The target is a BapA prefix-like domain-containing protein from Pseudomonas.

Target sequence: MSIQAKVTPIDQSISSAAAVEVPENGILKLSQSSNVALDVAPESVAGYSKSGSDLIVQLKTGESVRIANFYAEGQPSSQLY

Starting nanobody, numbered sequentially along the chain: QVQLQESGGGLVQAGGSLRLSCAASGTSIRNYNVGWYRQAPGKERELVAGIAPLGNTNYADSVKGRFTISRDNAKNTVYLQMNSLKPEDTAVYYCAVNRFVGFLDTEGYLYWGQGTQVTVSS

Predicted starting complex, target first:
């Protein structure tokens, strides 16, 4: 899987963030509420689902990106752009 | 190719309201970041409001509380409801969609509409 992401704390702008690679296992772990953007074409997204506290971004290729702790309780919600 | 067509602009008195529409064709916009931008004469184009794929919204400070962005995926259309209009809101308003990571600035937008004029008289 060769997908990049931008991740910043929820109170910071994502536009200035450096891109980082999504790990090979497809799991992008969040340590705090974050703004997240994925380097995927919008037309390549098949859908979104929730698994516990995680957001699953399903791609039309059959691959997925798991954004762990996206729905963490007791904090402002993380956002996907 | 995505094509965007704005409508709903016009002349309105200060304090009035307008609703702009951005109709998309060529693809579904449900997974895109969509922004409304405006450009007044002699000024740079600025973001007014944006809506992200999961529905979160953001607004320029100058329009917070007065403008509302929304998306109707069934109609493949994004709206900008503009209330309590002021003369300084006078501009050409554009909608745009982002095709890649980091869309929150204009460098990420690849598809723009033709624009619709909004004129607010005092």
């Amino acid at each position: 899987m060769s997908i990049q992401a931008k991740v910043t704390p929820i109170d910071q702008s994502i536009s200035s963030a450096a891109a980082v690679e999504v790990p090979e296992n497809g799991i992008l772990k969040l340590s705090q509420s974050s703004n997240v953007a994925l380097d995927v074409a919008p037309e390549s997204v098949a859908g979104y689902s929730k698994s516990g506290s995680d957001l699953i971004v399903q791609l039309k290729t059959g691959e997925s990106v798991r954004i762990a702790n996206f729905y963490a309780e007791g904090q402002p919600s993380s956002q996907l752009y | 190719q995505v094509q965007l067509q704005e409508s709903g602009g016009g002349l309105v008195q200060a304090g009035g309201s307008l609703r702009l529409s951005c109709a998309a064709s060529g693809t579904s916009i449900r997974n895109y970041n969509v922004g409304w931008y405006r450009q007044a004469p002699g000024k740079e184009r600025e973001l007014v409001a944006g809506i992200a794929p999961l529905g979160n919204t953001n607004y320029a400070d100058s329009v917070k509380g007065r403008f509302t962005i929304s998306r109707d995926n069934a109609k493949n259309t994004v709206y900008l409801q503009m209330n309590s209009l002021k003369p300084e809101d006078t501009a050409v308003y554009y909608c745009a969609v982002n095709r890649f990571v980091g869309f929150l600035d204009t460098e990420g937008y690849l598809y723009w509409g033709q624009g619709t004029q909004v004129t607010v008289s005092s």

All structures and binding outcomes here are computational predictions, and none has been measured.

Round 1 makes N31L and P53L in the starting binder. N31, in CDR1, hydrogen-bonds to target Y48 and the backbone of P42 and V45, while P53, in CDR2, rests on target Y81. Against the starting design, the pair lowers predicted affinity. No reliable pose emerges, though leucine's lack of side-chain hydrogen bonds at position 31 may contribute.

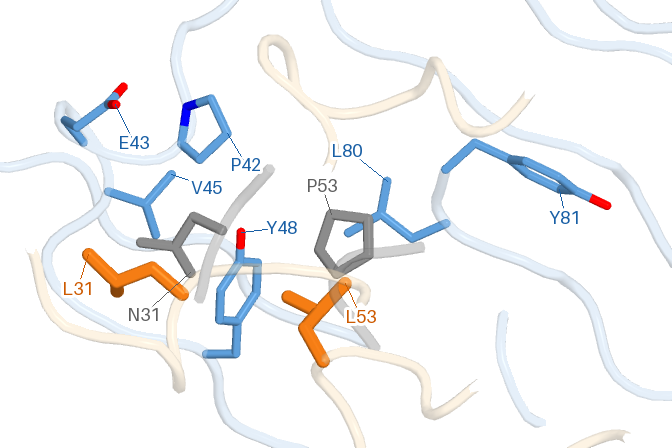
N31L and P53L near target P42, V45, Y48 and Y81, with old side chains gray, new ones orange and target residues blue. Here and below, any dashes link polar atoms that lie close in one sampled model; the text follows the consensus of the predictions, so the two can differ.

Round 2 tries Y32S and N33S in CDR1. Y32 lies against target P42 and hydrogen-bonds to E43, and N33 touches target Y81. According to the prediction, the binder becomes worse at holding the target. Its placement is uncertain, but serine probably cannot replace the tyrosine's reach and surface.

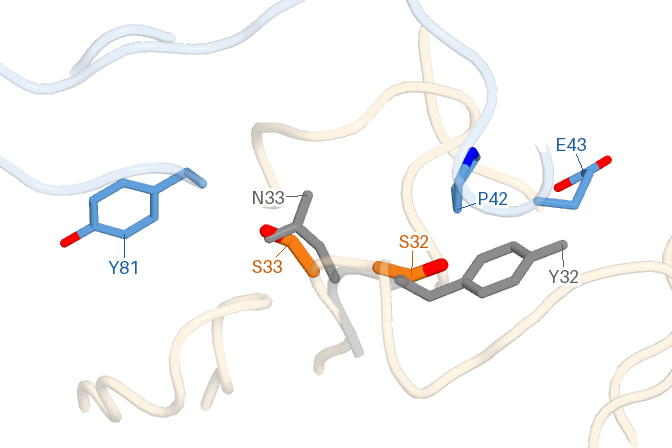
Y32S and N33S with target P42, E43 and Y81.

Round 3 combines N56D in CDR2 with F100I in CDR3. N56 contacts target Q79 and hydrogen-bonds to Y81, while F100 grazes target D39. Affinity is estimated to be lower than that of the starting design, still the current lead. Without a dependable pose, the cause remains open.

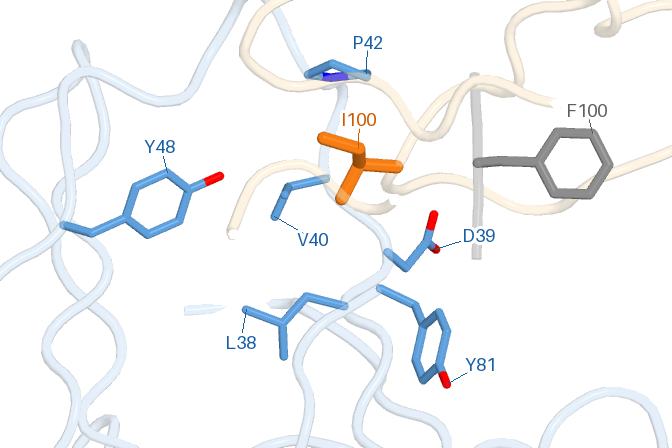
F100I laid onto the earlier design's pose, near target L38, D39 and V40.

Round 4 pairs N33S with G50K. N33 touches target Y81, and G50, in CDR2, has no consistent contact. Predicted binding is much higher, and this variant becomes the current lead. S33 and K50 both meet target Y81, and the pose shifts. Binder V101 gains backbone hydrogen bonds with target L38 and V40, and P53 moves from target Y81 to Y48. Binder N31 loses its bond to target P42, and L54 leaves target L80. The new backbone pairing plausibly outweighs these losses, although neither substitution is tested alone.

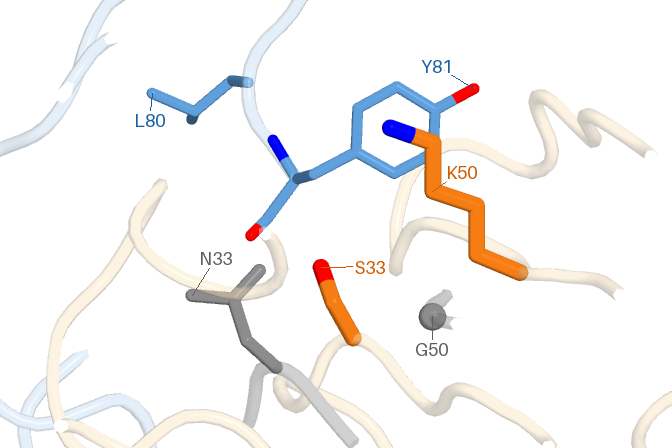
N33S and G50K beside target L80 and Y81.

Round 5 introduces K50L and P53L, where the old residues touch target Y81 and Y48 respectively. The prediction flags a large affinity loss. Both leucines keep those partners, but binder N31 loses its packing and hydrogen bond with target V45, suggesting that changes in CDR2 can unseat CDR1.

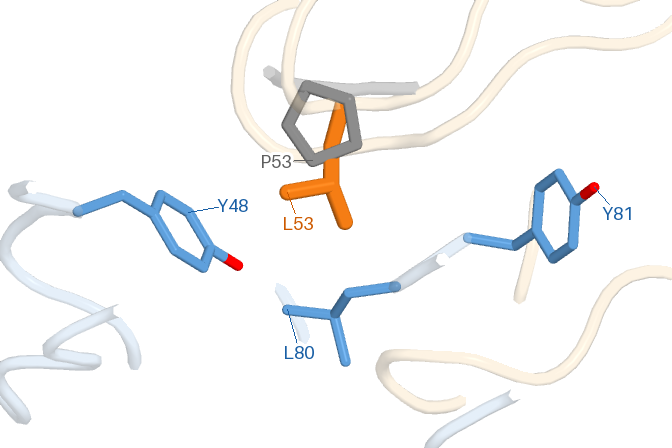
P53L with target Y48, L80 and Y81.

Round 6 makes S33K and N58S. S33 sits against target Y81, which N58 in CDR2 only brushes. With the current lead as the baseline, the pair sharply lowers predicted affinity. The complex cannot be modelled with confidence; a long lysine may crowd the space around target Y81.

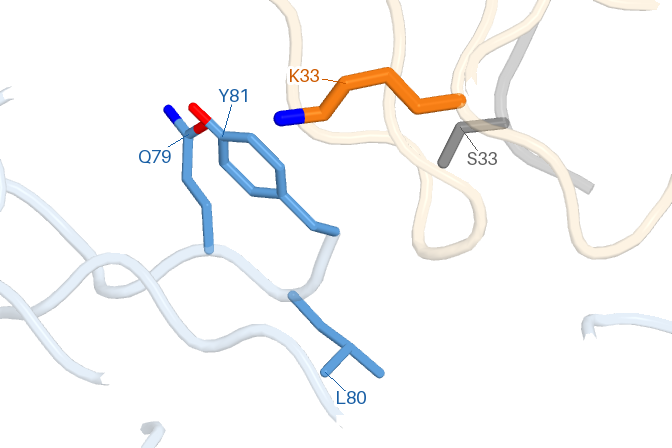
S33K near target Q79, L80 and Y81.

Round 7 tests I51L in CDR2 and F103L in CDR3. I51 scarcely reaches target Y81, whereas F103 lies on target K6 and A37. The binder is predicted to be far worse at holding the target. No pose is trustworthy, but losing the flat aromatic face at position 103 is a plausible cost.

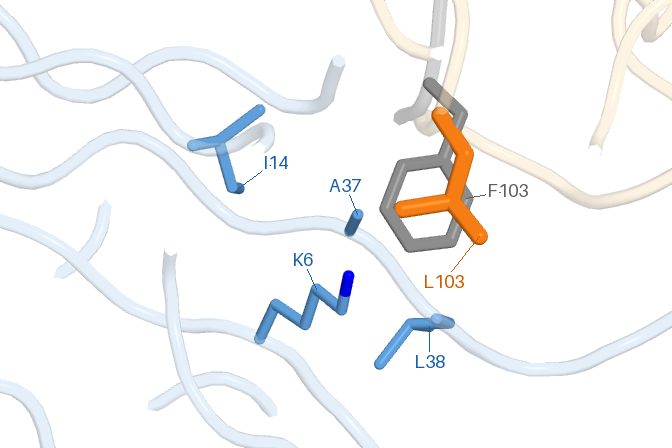
F103L with target K6, I14, A37 and L38.

Round 8 brings Y32R and N58H. Y32 contacts target P42 and hydrogen-bonds to E43, and N58 skims target Y81. Estimated affinity is lower than that of the current lead. R32 keeps target P42 and forms a salt bridge with E43, while H58 stays marginal. These contacts do not explain the loss, though a salt bridge does not always repay the cost of shedding water.

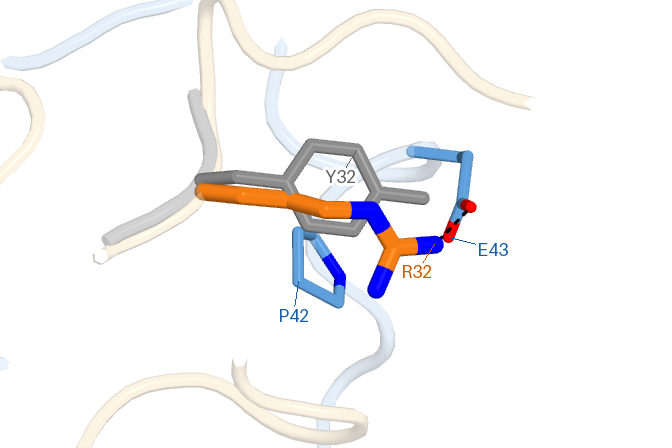
Y32R beside target P42 and E43.

Round 9 changes CDR3 with N98L and L104M. N98 lightly touches target P42 and Y81, and L104 presses on that same tyrosine. Computed binding is much lower. The pose is unresolved, so an altered loop shape or a poorer fit at target Y81 is only conjecture.

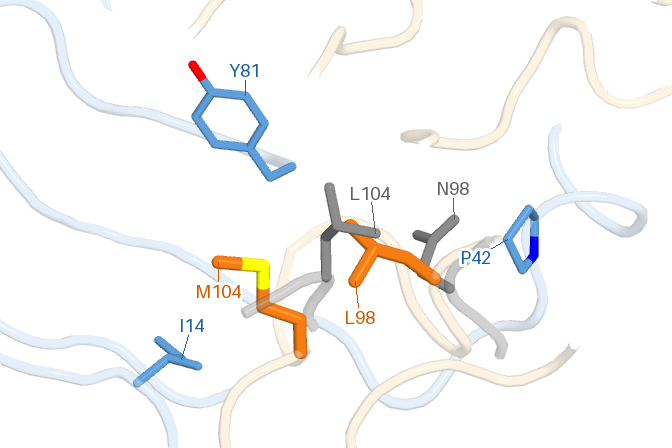
L104M and N98L laid onto the earlier design's pose, with target I14, P42 and Y81.

Round 10 tries N31F and I51V. N31 contacts target V45 and Y48 and hydrogen-bonds to the V45 backbone, while I51 grazes target Y81. The prediction flags an affinity gain, and both substitutions join the current lead. F31 gives up the hydrogen bond but spreads across target V45, A46, G47 and Y48, and V51 remains peripheral. Broader packing by the ring is the likely benefit, though V51 may contribute.

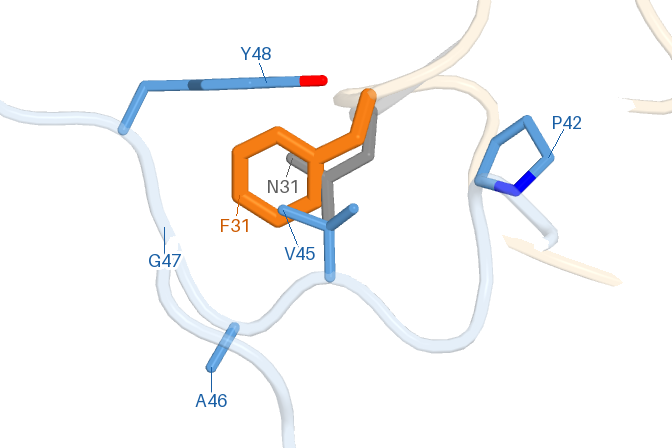
N31F with target V45, A46, G47 and Y48.

Round 11 makes A52S in CDR2 and T106V in CDR3. A52 rests on target Y81, and T106 just reaches target S15. Relative to the current lead, the pair raises predicted affinity and is carried forward. S52 stays on target Y81, while V106 settles against S15 in a target helix. That closer contact may help, but the two effects cannot be separated.

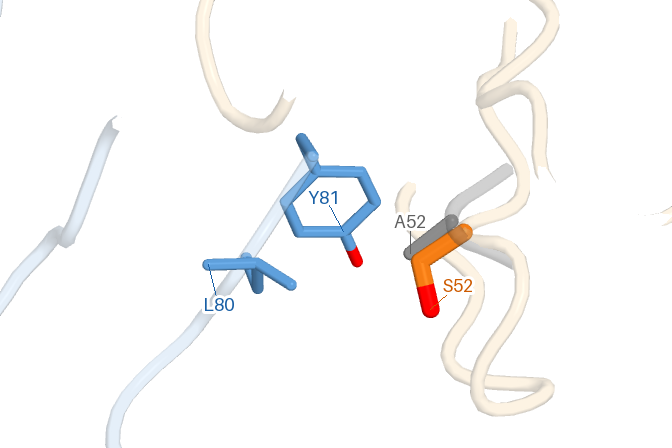
A52S beside target L80 and Y81.

Round 12 combines T57I and F103G. T57, in CDR2, hardly meets target Y81. F103 covers target K6 and A37 and now shares a backbone hydrogen bond with Y81. According to the prediction, the binder becomes much worse at holding the target. No reliable pose results; glycine removes the ring and may loosen CDR3.

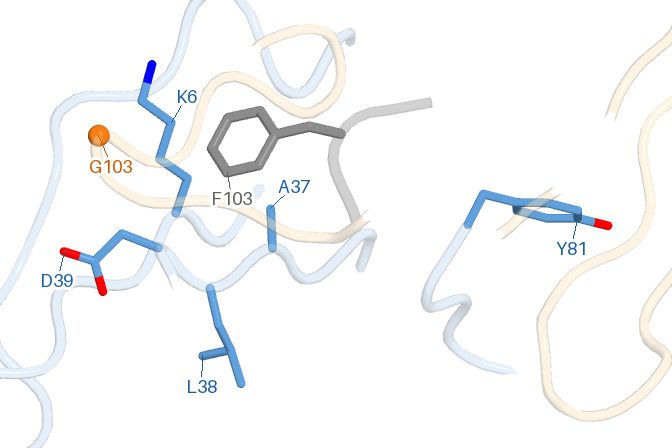
F103G laid onto the earlier design's pose, near target K6, A37 and Y81.

Round 13 tests F31H and V51I. F31 spans target V45 through Y48, and V51 brushes target Y81. Affinity is estimated to be close to that of the current lead, which is retained. H31 keeps target V45 and Y48, and the restored I51 is still marginal, suggesting that contact with target A46 and G47 is dispensable.

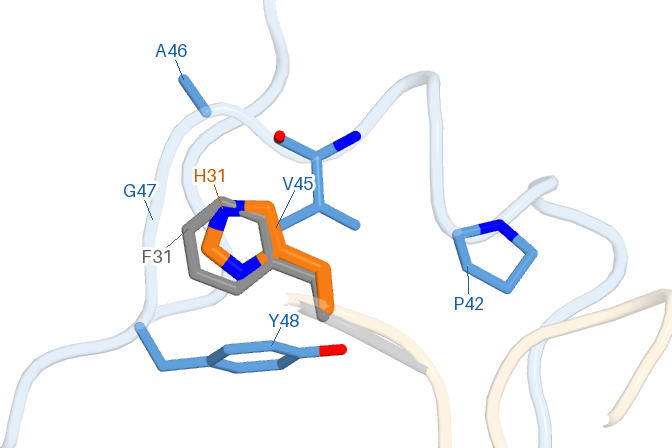
F31H with target P42 and V45 through Y48.

Round 14 puts S52G and N56G into CDR2. S52 lies against target Y81, which N56 now only skims. Predicted binding is far lower. G52 makes just a faint contact with target L80, and G56 with target Q79. Lost support for the tyrosine and a more flexible loop could both be responsible.

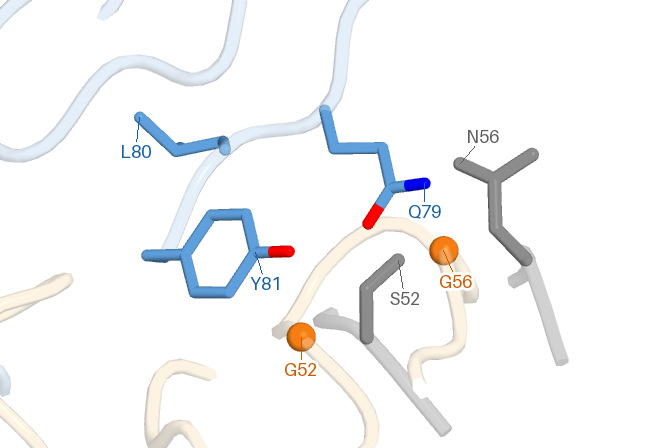
S52G and N56G near target Q79, L80 and Y81.

Round 15 pairs F31H with F100Y. F31 covers target V45 through Y48, and F100 now rests on target D39 and V40. The prediction flags little change in affinity, and the current lead stays. H31 again holds target V45 and Y48, and Y100 keeps the phenylalanine's partners, so both sites appear to tolerate a more polar ring.

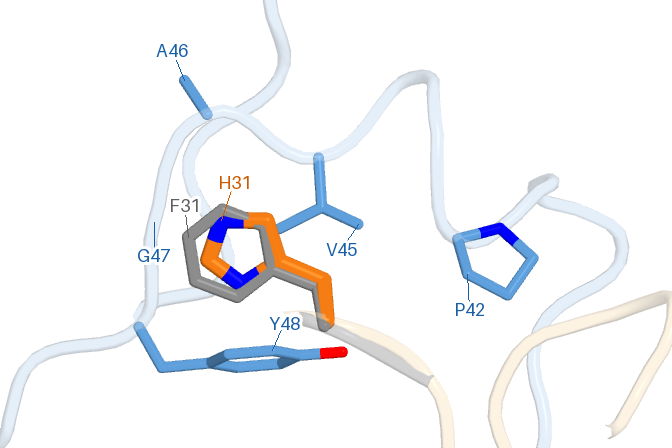
F31H alongside target V45, A46, G47 and Y48.

Round 16 introduces L54N and R99L. L54, in CDR2, nestles among target Y48, L55 and F70, while R99, in CDR3, grazes target A41 and P42. Against the current lead, the pair greatly lowers predicted affinity. The variant has no dependable placement, but a polar amide probably suits that hydrophobic patch poorly.

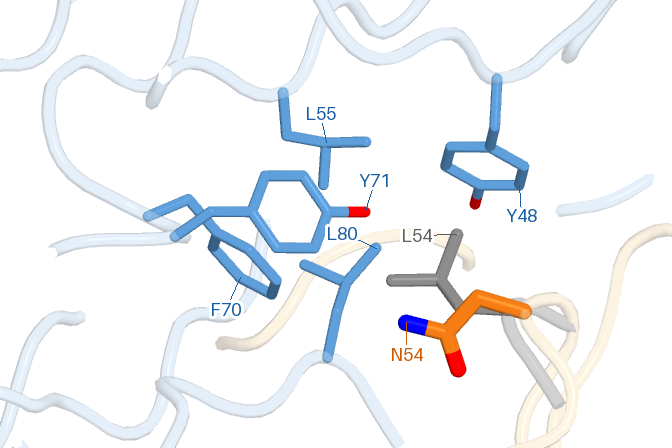
L54N laid onto the earlier design's pose, with target Y48, L55 and F70.

Round 17 makes G102L and F103Y in CDR3. Both old residues form backbone hydrogen bonds with target Y81, and F103 also contacts target K6 and A37. The binder is predicted to be far worse at holding the target. With the pose uncertain, either leucine's bulk and narrower backbone freedom or the added hydroxyl could be at fault.

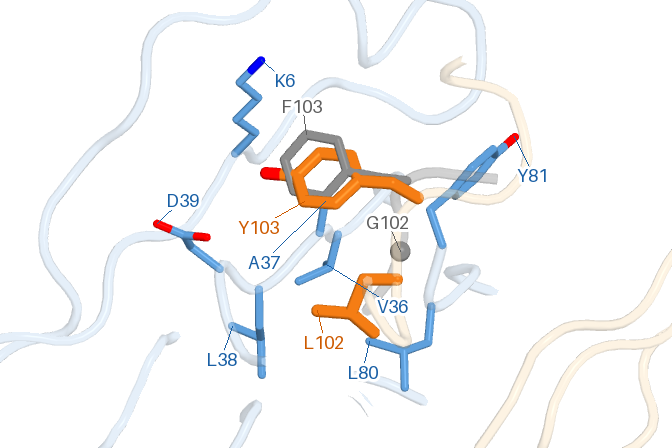
G102L and F103Y near target K6, A37 and Y81.

Round 18 tries N58S and L104R. N58 lightly touches target Y81, while L104 both leans on it and hydrogen-bonds to it backbone to backbone. Estimated affinity is much lower than that of the current lead. No clear pose emerges. A charge may fit poorly where leucine met the ring, but N58S also appears in the round 6 loss and cannot be cleared.

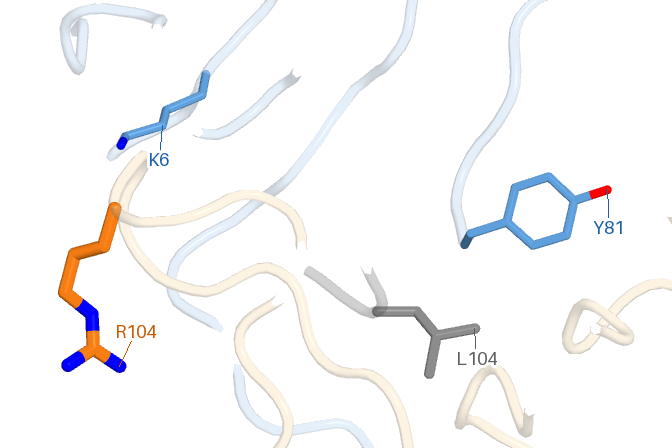
L104R laid onto the earlier design's pose, with target K6 and Y81.

The best design is the round 11 variant, carrying N31F, N33S, G50K, I51V, A52S and T106V. It is predicted to bind far better than the start, with a confidently modelled interface.

Final sequence: QVQLQESGGGLVQAGGSLRLSCAASGTSIRFYSVGWYRQAPGKERELVAKVSPLGNTNYADSVKGRFTISRDNAKNTVYLQMNSLKPEDTAVYYCAVNRFVGFLDVEGYLYWGQGTQVTVSS

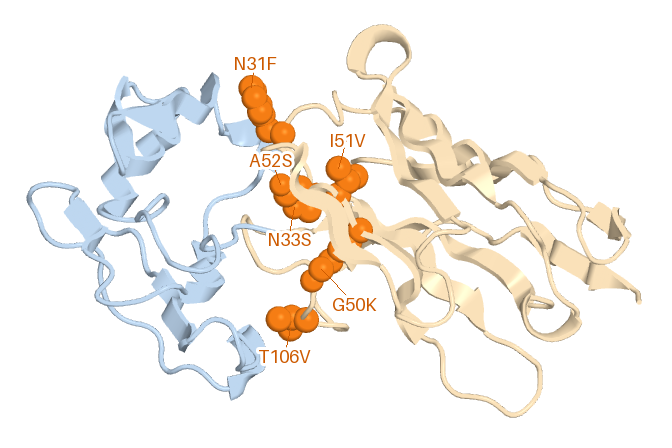
The whole final complex, with the target pale blue, the binder pale orange and side chains that differ from the start as orange spheres.

The predictions favor a binder that surrounds target Y81, using small serines at 33 and 52, lysine at 50 and leucine at 104. That tyrosine ends the modelled sequence, so its surroundings may differ if the natural chain continues. They also favor CDR3 backbone pairing, from V101 to target L38 and V40 and from G102, F103 and L104 to target Y81.

Around this core, the favored binder has phenylalanine or histidine at 31 for target V45 and Y48, tyrosine at 32 for target P42 and E43, and proline at 53 with leucine at 54 for the hydrophobic patch around target Y48. In CDR3 it has phenylalanine or tyrosine at 100 for target D39 and V40, phenylalanine at 103 for target K6 and A37, and valine at 106 for target S15.

Because the substitutions come in pairs, these preferences are inferences. On that footing, the predictions favor avoiding long side chains at binder positions 33 and 102, leucine at 53, polar or charged residues at 54 and 104, glycines at 52 and 56, and the replacement of Y32 or F103.